The target was mouse group V phospholipase A2.

Target sequence: MKGLLTLAWFLACSVPAVPGGLLELKSMIEKVTGKNAFKNYGFYGCYCGWGGRGTPKDGTDWCCQMHDRCYGQLEEKDCAIRTQSYDYRYTNGLVICEHDSFCPMRLCACDRKLVYCLRRNLWTYNPLYQYYPNFLC

Starting minibinder sequence: DNYSAADKAEMEAILFELKQLGKQLHGTDDKDEKKAIIDALKALLPEIEKYSGNKQMDNAADFAKFMIRELQ

In silico complex, binder last:
């Protein structure tokens, strides 16, 4: 079982199996929107979560579509978006991306843009889209 | 897009099941139900990873792994 070897690597300062940036994104969504990230946005619409196709269902879903595009641009620049971590602070309604190298800074900026967009669209959040079937997209 | 129609249908079915497992997990506080859902996620993960290299399926695998680790 790879899990046993992964645990040994964690004790020996191994690279985590879980994407590094996902924890920061989850944290940022929750701080800015006040909503649990996976429950409210992990499976939302056609684009929130793991991406997809079709016309975004609403403003919230559109935010996620733009975020997918932002990540795609970083992949084109050889950023390891799936494993890259970064630092940020949240104060007085503002996300401050800690200055660093190109990839962490730009990944943080993609996530910042997402969470501001999600906050702007909270008033139209539709629970009927919370677990929207991808085949309807 | 190098996937057959059958492969695309299988991927859509896997993603639908993953989304339904997430819905079930969020709808329960029962420890035994959560354990059963986590076990189902673990069983689904190899099916998702059958399509490793597909961006959407790779993202889905990451979500499944994260859910399993956070909820154990």
């Amino acid at each position: 079982m790879k899990g046993l070897l992964t645990l040994a690597w964690f004790l020996a300062c191994s690279v985590p199996a879980v994407p590094g940036g996902l924890l920061e994104l989850k944290s940022m969504i929750e701080k800015v929107t006040g909503k649990n990230a996976f429950k409210n946005y992990g499976f939302y619409g056609c684009y929130c979560g793991w991406g997809g196709r079709g016309t975004p269902k609403d403003g919230t879903d559109w935010c996620c579509q733009m975020h997918d595009r932002c990540y795609g641009q970083l992949e084109e620049k050889d950023c390891a978006i799936r494993t890259q971590s970064y630092d940020y602070r949240y104060t007085n309604g503002l996300v401050i991306c800690e200055h660093d190298s190109f990839c962490p800074m730009r990944l943080c900026a993609c996530d910042r843009k997402l969470v501001y967009c999600l906050r702007r669209n909270l008033w139209t959040y539709n629970p009927l889209y919370q677990y929207y079937p991808n085949f309807l997209c | 897009d190098n996937y057959s129609a059958a492969d695309k249908a299988e991927m859509e079915a896997i993603l639908f099941e993953l989304k339904q497992l997430g819905k079930q997990l969020h709808g329960t506080d029962d420890k035994d139900e959560k354990k059963a859902i986590i076990d189902a996620l673990k069983a689904l993960l190899p099916e998702i990873e059958k399509y490793s290299g597909n961006k959407q399926m790779d993202n889905a695998a990451d979500f499944a792994k994260f859910m399993i680790r956070e909820l154990q």

All structures were modeled rather than measured, so every effect on binding is a prediction.

## Trial 1: position 22

Substituting G to S at position 22 of the binder was predicted to destabilize the complex severely. In the parent, here the starting design, this helix 1 glycine lay just within reach of target F43 and Y131. The serine variant could not be placed reliably, which suggested that even a small side chain may crowd these rings.

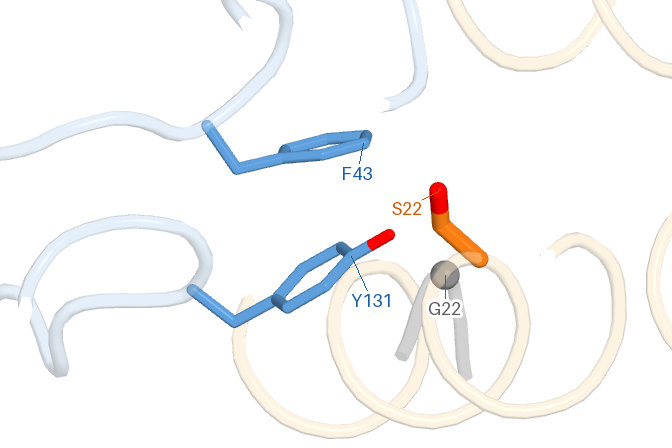
G to S at position 22 beside target F43 and Y131, with the old side chain in gray, the new one in orange and target residues in blue. In every panel, a dashed line is a polar contact in that particular model; some don't hold up in repeat predictions, and the text doesn't count them.

## Trial 2: position 15

The substitution L to I at position 15 was computed to be unfavorable. Isoleucine kept leucine's contact with target W50 and added target N134, but binder K19, a turn along helix 1, stopped packing against target Y131 and Y132. Branching closer to the backbone may have disturbed that neighbor's fit.

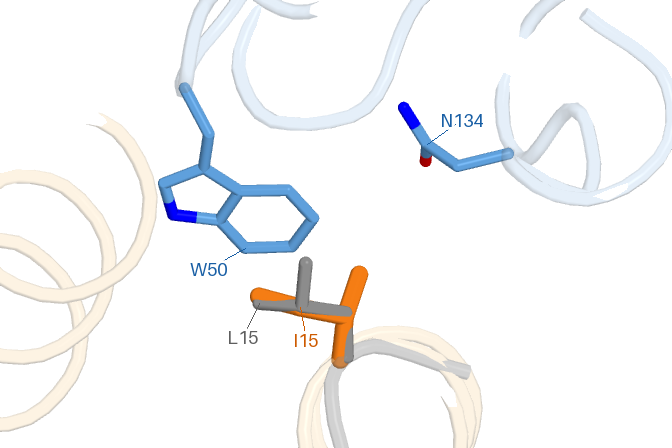
L to I at position 15, with target W50 and N134.

## Trial 3: position 19

Changing K to E at position 19 was predicted to be highly deleterious. The parent's lysine lay against target F43, W50, Y131 and Y132, and hydrogen-bonded to N134 and the backbones of F43 and Y132. Glutamate gave no dependable binding arrangement. Shorter and negatively charged, it cannot donate hydrogen bonds to backbone carbonyls, a likely source of the penalty.

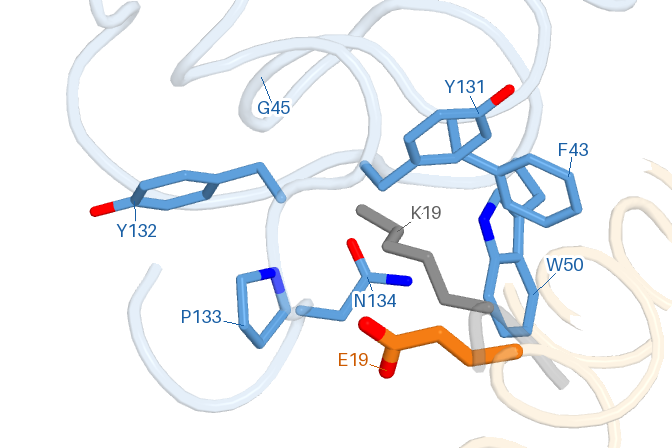
K to E at position 19, with target F43, W50, Y131, Y132 and N134.

## Trial 4: positions 19 and 62

Together, K to Y at position 19 and D to Y at position 62 were computed to be very unfavorable. The pair removed both the lysine's hydrogen-bonding amine and the helix 3 aspartate that formed a salt bridge with target R82. A rigid ring may suit the lysine's site poorly, but the variant's placement was uncertain and neither substitution could be blamed alone.

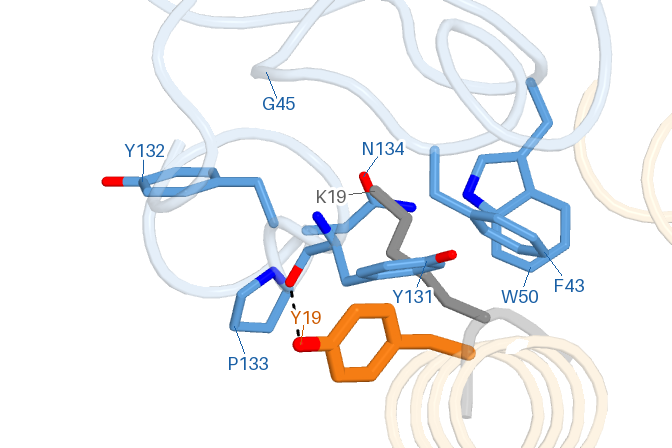
K to Y at position 19, with target F43, W50, Y131 and Y132.

## Trial 5: positions 15 and 16

A variant combining L to R at position 15 with F to H at position 16 was predicted to destabilize the complex. The original residues had covered target W50 and target P133 and F135, respectively. More polar replacements plausibly matched these nonpolar surfaces less well, although no trustworthy model emerged to show how, and their effects were not separated.

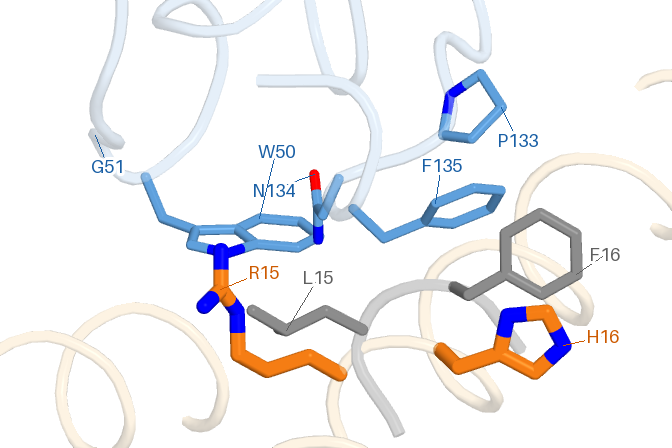
L to R at position 15 and F to H at position 16, with target W50, P133 and F135.

## Trial 6: position 23

The substitution K to F at position 23 was predicted to be deleterious. Both side chains rested against target Y131 from helix 1, so the contacts did not explain the result. Offering the tyrosine an aromatic partner brought no predicted advantage.

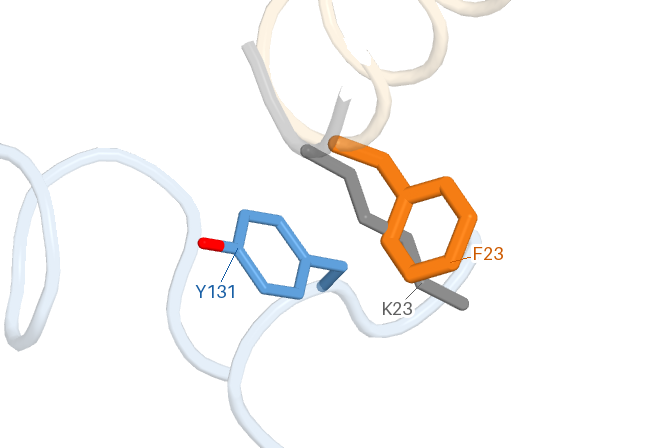
K to F at position 23, with target Y131.

## Trial 7: position 19

Replacing K with R at position 19 was computed to be unfavorable. Arginine preserved the aromatic contacts and the hydrogen bonds to target N134 and the Y132 backbone, but lost the bond to the target F43 backbone. Positive charge alone thus seemed insufficient, and lysine's compact amine probably fitted better than the broad guanidinium group.

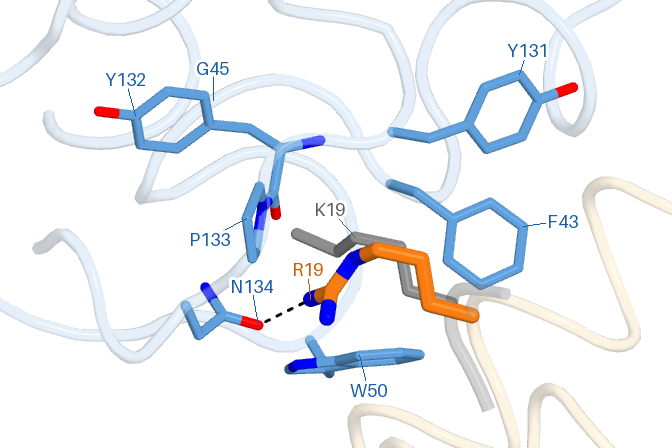
K to R at position 19, with target F43, W50, Y131, Y132 and N134.

## Trial 8: position 66

The complex was predicted to be destabilized by F to R at position 66. From helix 3, phenylalanine had spanned target V18, L22, L23, K26 and F38. Arginine retained only L22 and formed a hydrogen bond to the target R82 backbone, while nearby binder contacts rearranged. The new bond apparently could not repay the loss of broad hydrophobic coverage.

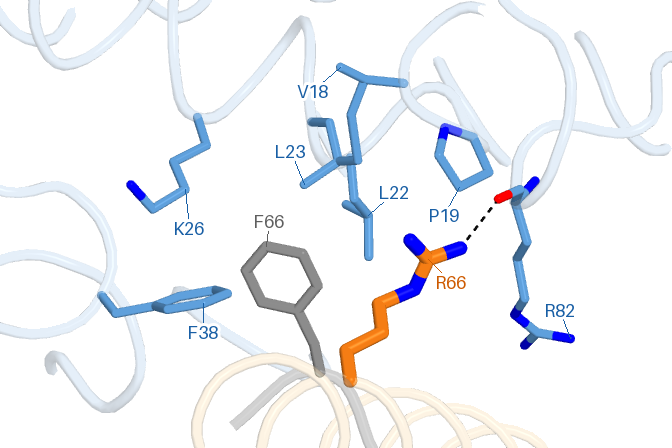
F to R at position 66, with target V18, L22, L23, K26, F38 and R82.

## Trial 9: position 69

Substituting R to S at position 69 was predicted to be neutral. Arginine had leaned on target V18 from late in helix 3, whereas serine only grazed target V15 and V18. The long side chain therefore seemed to contribute little, and the parent was retained.

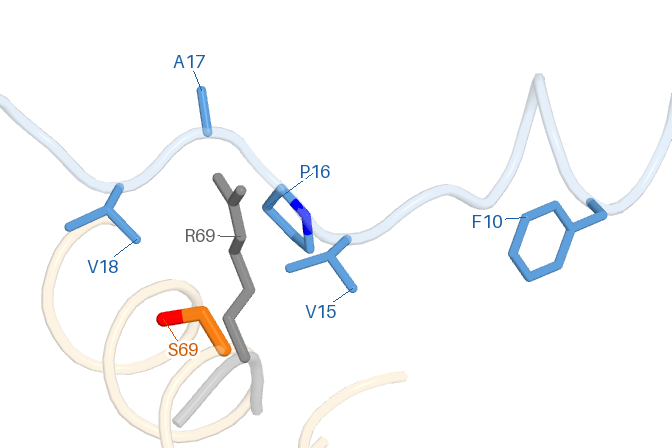
R to S at position 69, with target V15 and V18.

## Trial 10: position 62

The substitution D to E at position 62 was computed to leave stability about unchanged. Aspartate had contacted target P19 and paired with target R82, while the longer glutamate lay against R82 without a salt bridge. This hinted that the ion pair was dispensable, and the parent was kept.

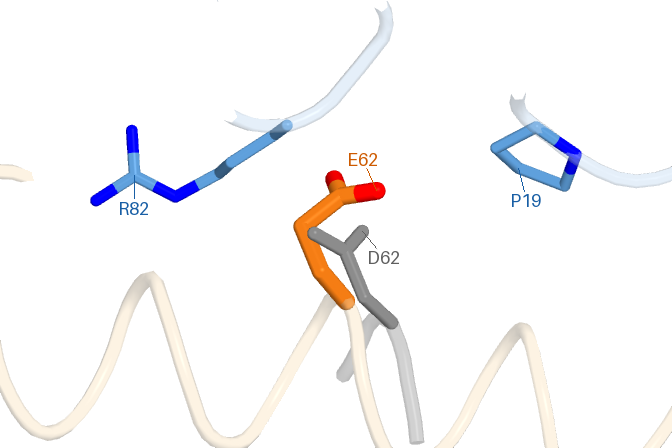
D to E at position 62, with target P19 and R82.

## Trial 11: position 62

Changing D to G at position 62 was predicted to be neutral. Glycine made no persistent contact with the target, giving up both P19 and R82. The aspartate's interactions may only have offset the cost of partly removing its charge from water. The substitution was not adopted.

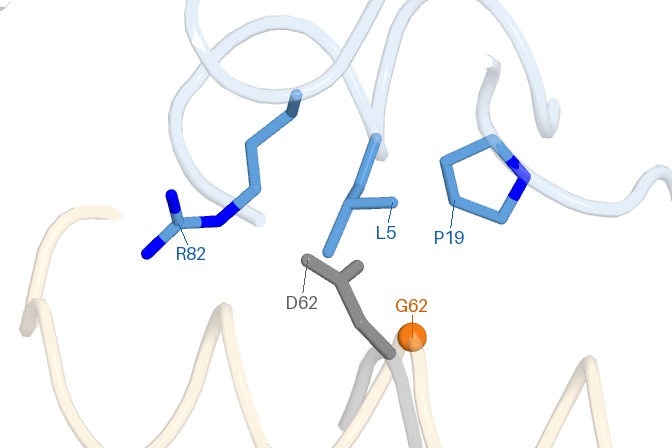
D to G at position 62, with target P19 and R82.

## Trial 12: positions 16 and 70

Pairing F to G at position 16 with E to M at position 70 had no appreciable predicted effect. Glycine abandoned target P133 and F135, while methionine brushed target K26 and F38 where glutamate had made no lasting contact. Either the phenylalanine mattered little or the substitutions offset each other. Neither was carried forward.

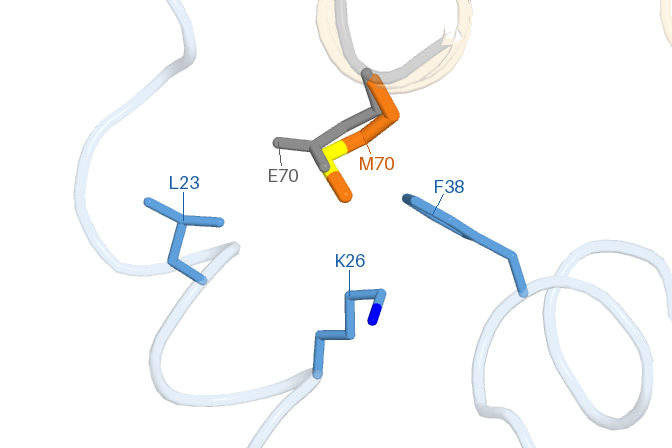
E to M at position 70, with target L23, K26 and F38.

## Trial 13: position 62

The substitution D to S at position 62 was predicted to stabilize the complex. Serine gave up the salt bridge and only skimmed target P19, L22 and R82, but binder Q56 and D58 gained packing against target G51 and R82, respectively. A small, uncharged residue may have let helix 3 settle more closely, without the helix-weakening flexibility of glycine. This variant became the parent.

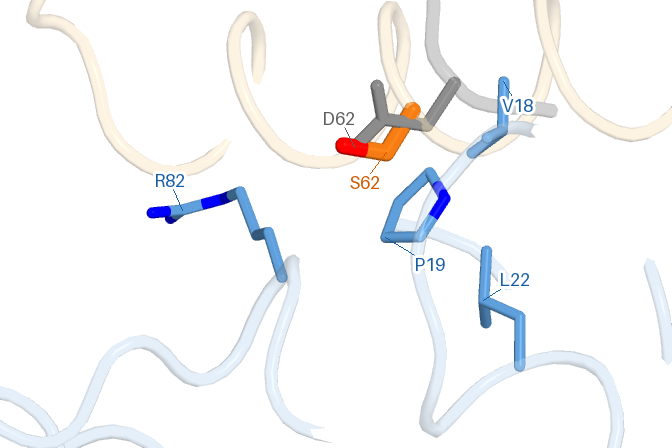
D to S at position 62, with target P19, L22 and R82.

## Trial 14: positions 12 and 69

In combination, E to D at position 12 and R to Y at position 69 were computed to be favorable. The shorter acid in helix 1 kept the salt bridge to target R53 and added contact with target F135. Tyrosine found no consistent partner in this model, where arginine had grazed target V18 and L23. Binder K19 lost its hydrogen bond to target N134, and binder D58 its packing against target R82. The gain could not be assigned to either substitution, and both entered the parent.

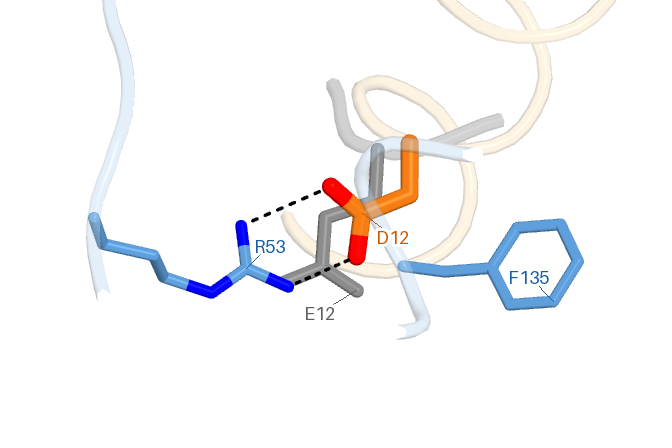
E to D at position 12, with target R53 and F135.

## Trial 15: position 26

Replacing H with F at position 26 was predicted to be strongly beneficial. This helix 1 histidine had lain against target F38, K39, F43 and Y131, hydrogen-bonding to the last. Phenylalanine lost Y131 but kept the others, and binder L45 gained contact with target W9. A wholly nonpolar ring probably suited the two target phenylalanines and the aliphatic stem of K39 better. The variant became the new parent.

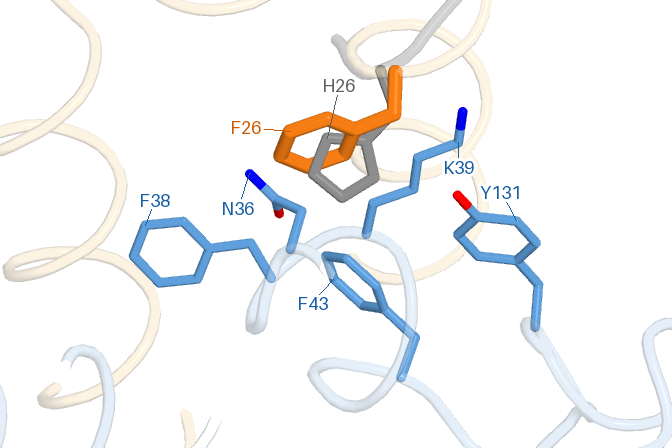
H to F at position 26, with target F38, K39, F43 and Y131.

## Trial 16: position 45

For L to A at position 45, the predicted effect was neutral. Alanine still reached target W9 from helix 2, and binder A64, I68 and Y69 picked up target W9, C13 and P16, respectively. The target's N-terminal segment seemed able to adjust to the smaller residue without net gain, so leucine stayed.

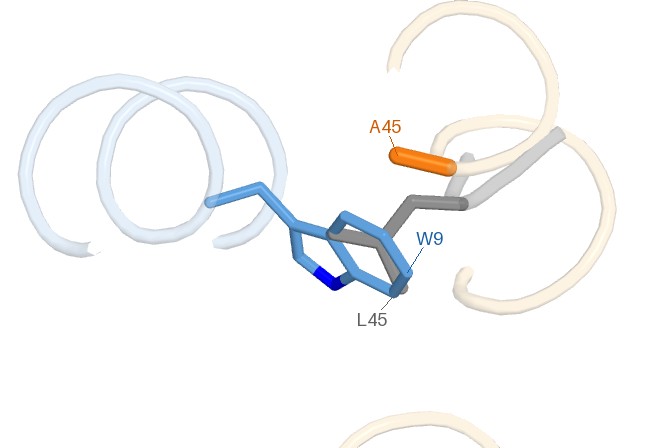
L to A at position 45, with target W9.

## Trial 17: position 26

The substitution F to Y at position 26 was predicted to destabilize the complex greatly. Tyrosine contacted the same target residues, F38, K39 and F43. Elsewhere, binder L45 lost target W9, while binder F63 and E70 gained target G49 and K26. These shifts did not clearly explain so large a penalty, but burying an unpaired hydroxyl would be costly, consistent with phenylalanine's advantage over polar histidine.

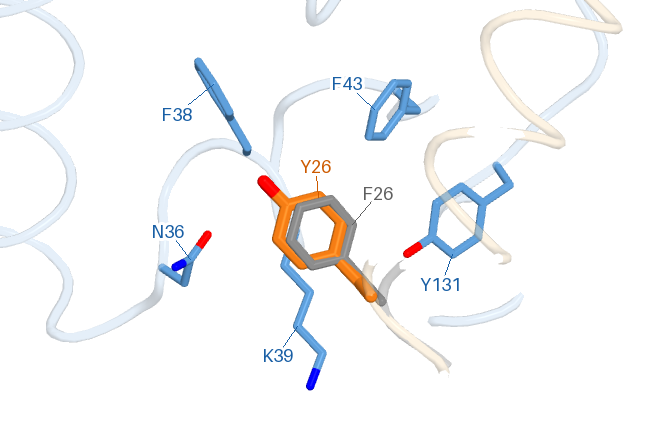
F to Y at position 26, with target F38, K39 and F43.

## Trial 18: positions 23 and 62

Introducing K to M at position 23 alongside S to D at position 62 was computed to make little difference. Methionine lay against target Y131 as lysine had. Aspartate recovered target P19 and the salt bridge to target R82, but binder N59 lost its hydrogen bond to that arginine. Binder F66 also gained target V18, and binder L45 lost target W9. Compensation among these changes was possible, and the parent stood.

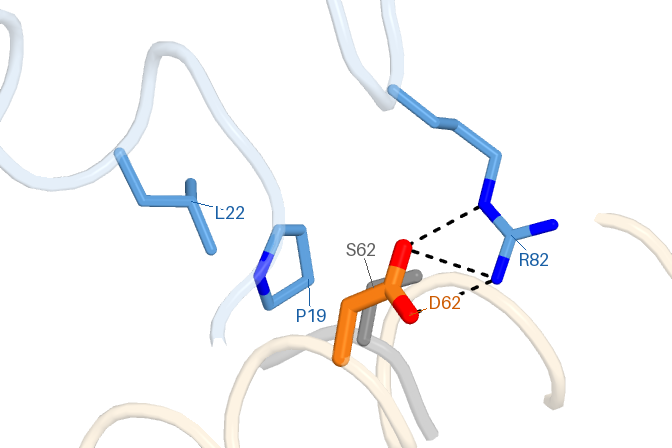
S to D at position 62, with target P19, L22 and R82.

## Trial 19: positions 70 and 71

The combination of E to W at position 70 and L to V at position 71 was predicted to be severely deleterious. In the parent, both residues at the end of helix 3 lay against target F38, and the E70 backbone hydrogen-bonded to target K2. Tryptophan contacted target V18 instead, valine had no stable partner, and binder L45 lost target W9. Uncovering F38 may have been costly, though the substitutions were not tested separately.

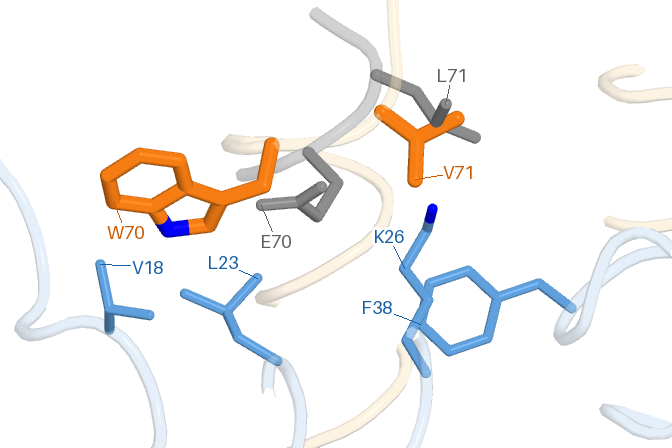
E to W at position 70 and L to V at position 71, with target V18, L23, K26 and F38.

## The resulting design

The best design came from trial 15 and carried E to D at position 12, H to F at position 26, D to S at position 62 and R to Y at position 69. It was predicted to form a much more stable complex than the starting design. Its interface was modeled with confidence, and in this model binder Y69 rested against target T6, F10 and V18.

Final sequence: DNYSAADKAEMDAILFELKQLGKQLFGTDDKDEKKAIIDALKALLPEIEKYSGNKQMDNAASFAKFMIYELQ

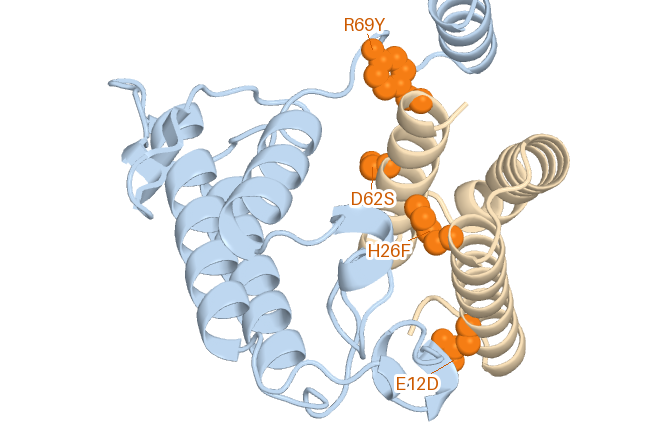
The whole final complex, with the target in pale blue, the binder in pale orange and side chains that differ from the start as orange spheres.

Overall, the predictions favored a largely nonpolar face on helices 1 and 3, covering target F38, F43 and W50, with a precisely fitted lysine. That lysine, binder K19, hydrogen-bonded to the backbones of target F43, G45 and Y132 in the final model. The other preferred binder residues were glycine at position 22, leucine at 15 against target W50, and phenylalanine at 26 and 66 around target F38. Binder F63, M67 and L71 extended this surface, though none was varied alone.

At the margins, the predictions favored a small, uncharged serine at position 62, where a salt bridge to target R82 offered no evident benefit. An acid at 12 paired with target R53 in both forms tried, and positions 45 and 69 tolerated smaller residues. The models argued against replacing K19 even with arginine, enlarging G22, placing a polar ring at 26, or introducing isoleucine at 15, phenylalanine at 23 or arginine at 66. They also disfavored changing positions 70 and 71 together to tryptophan and valine, which withdrew both from target F38.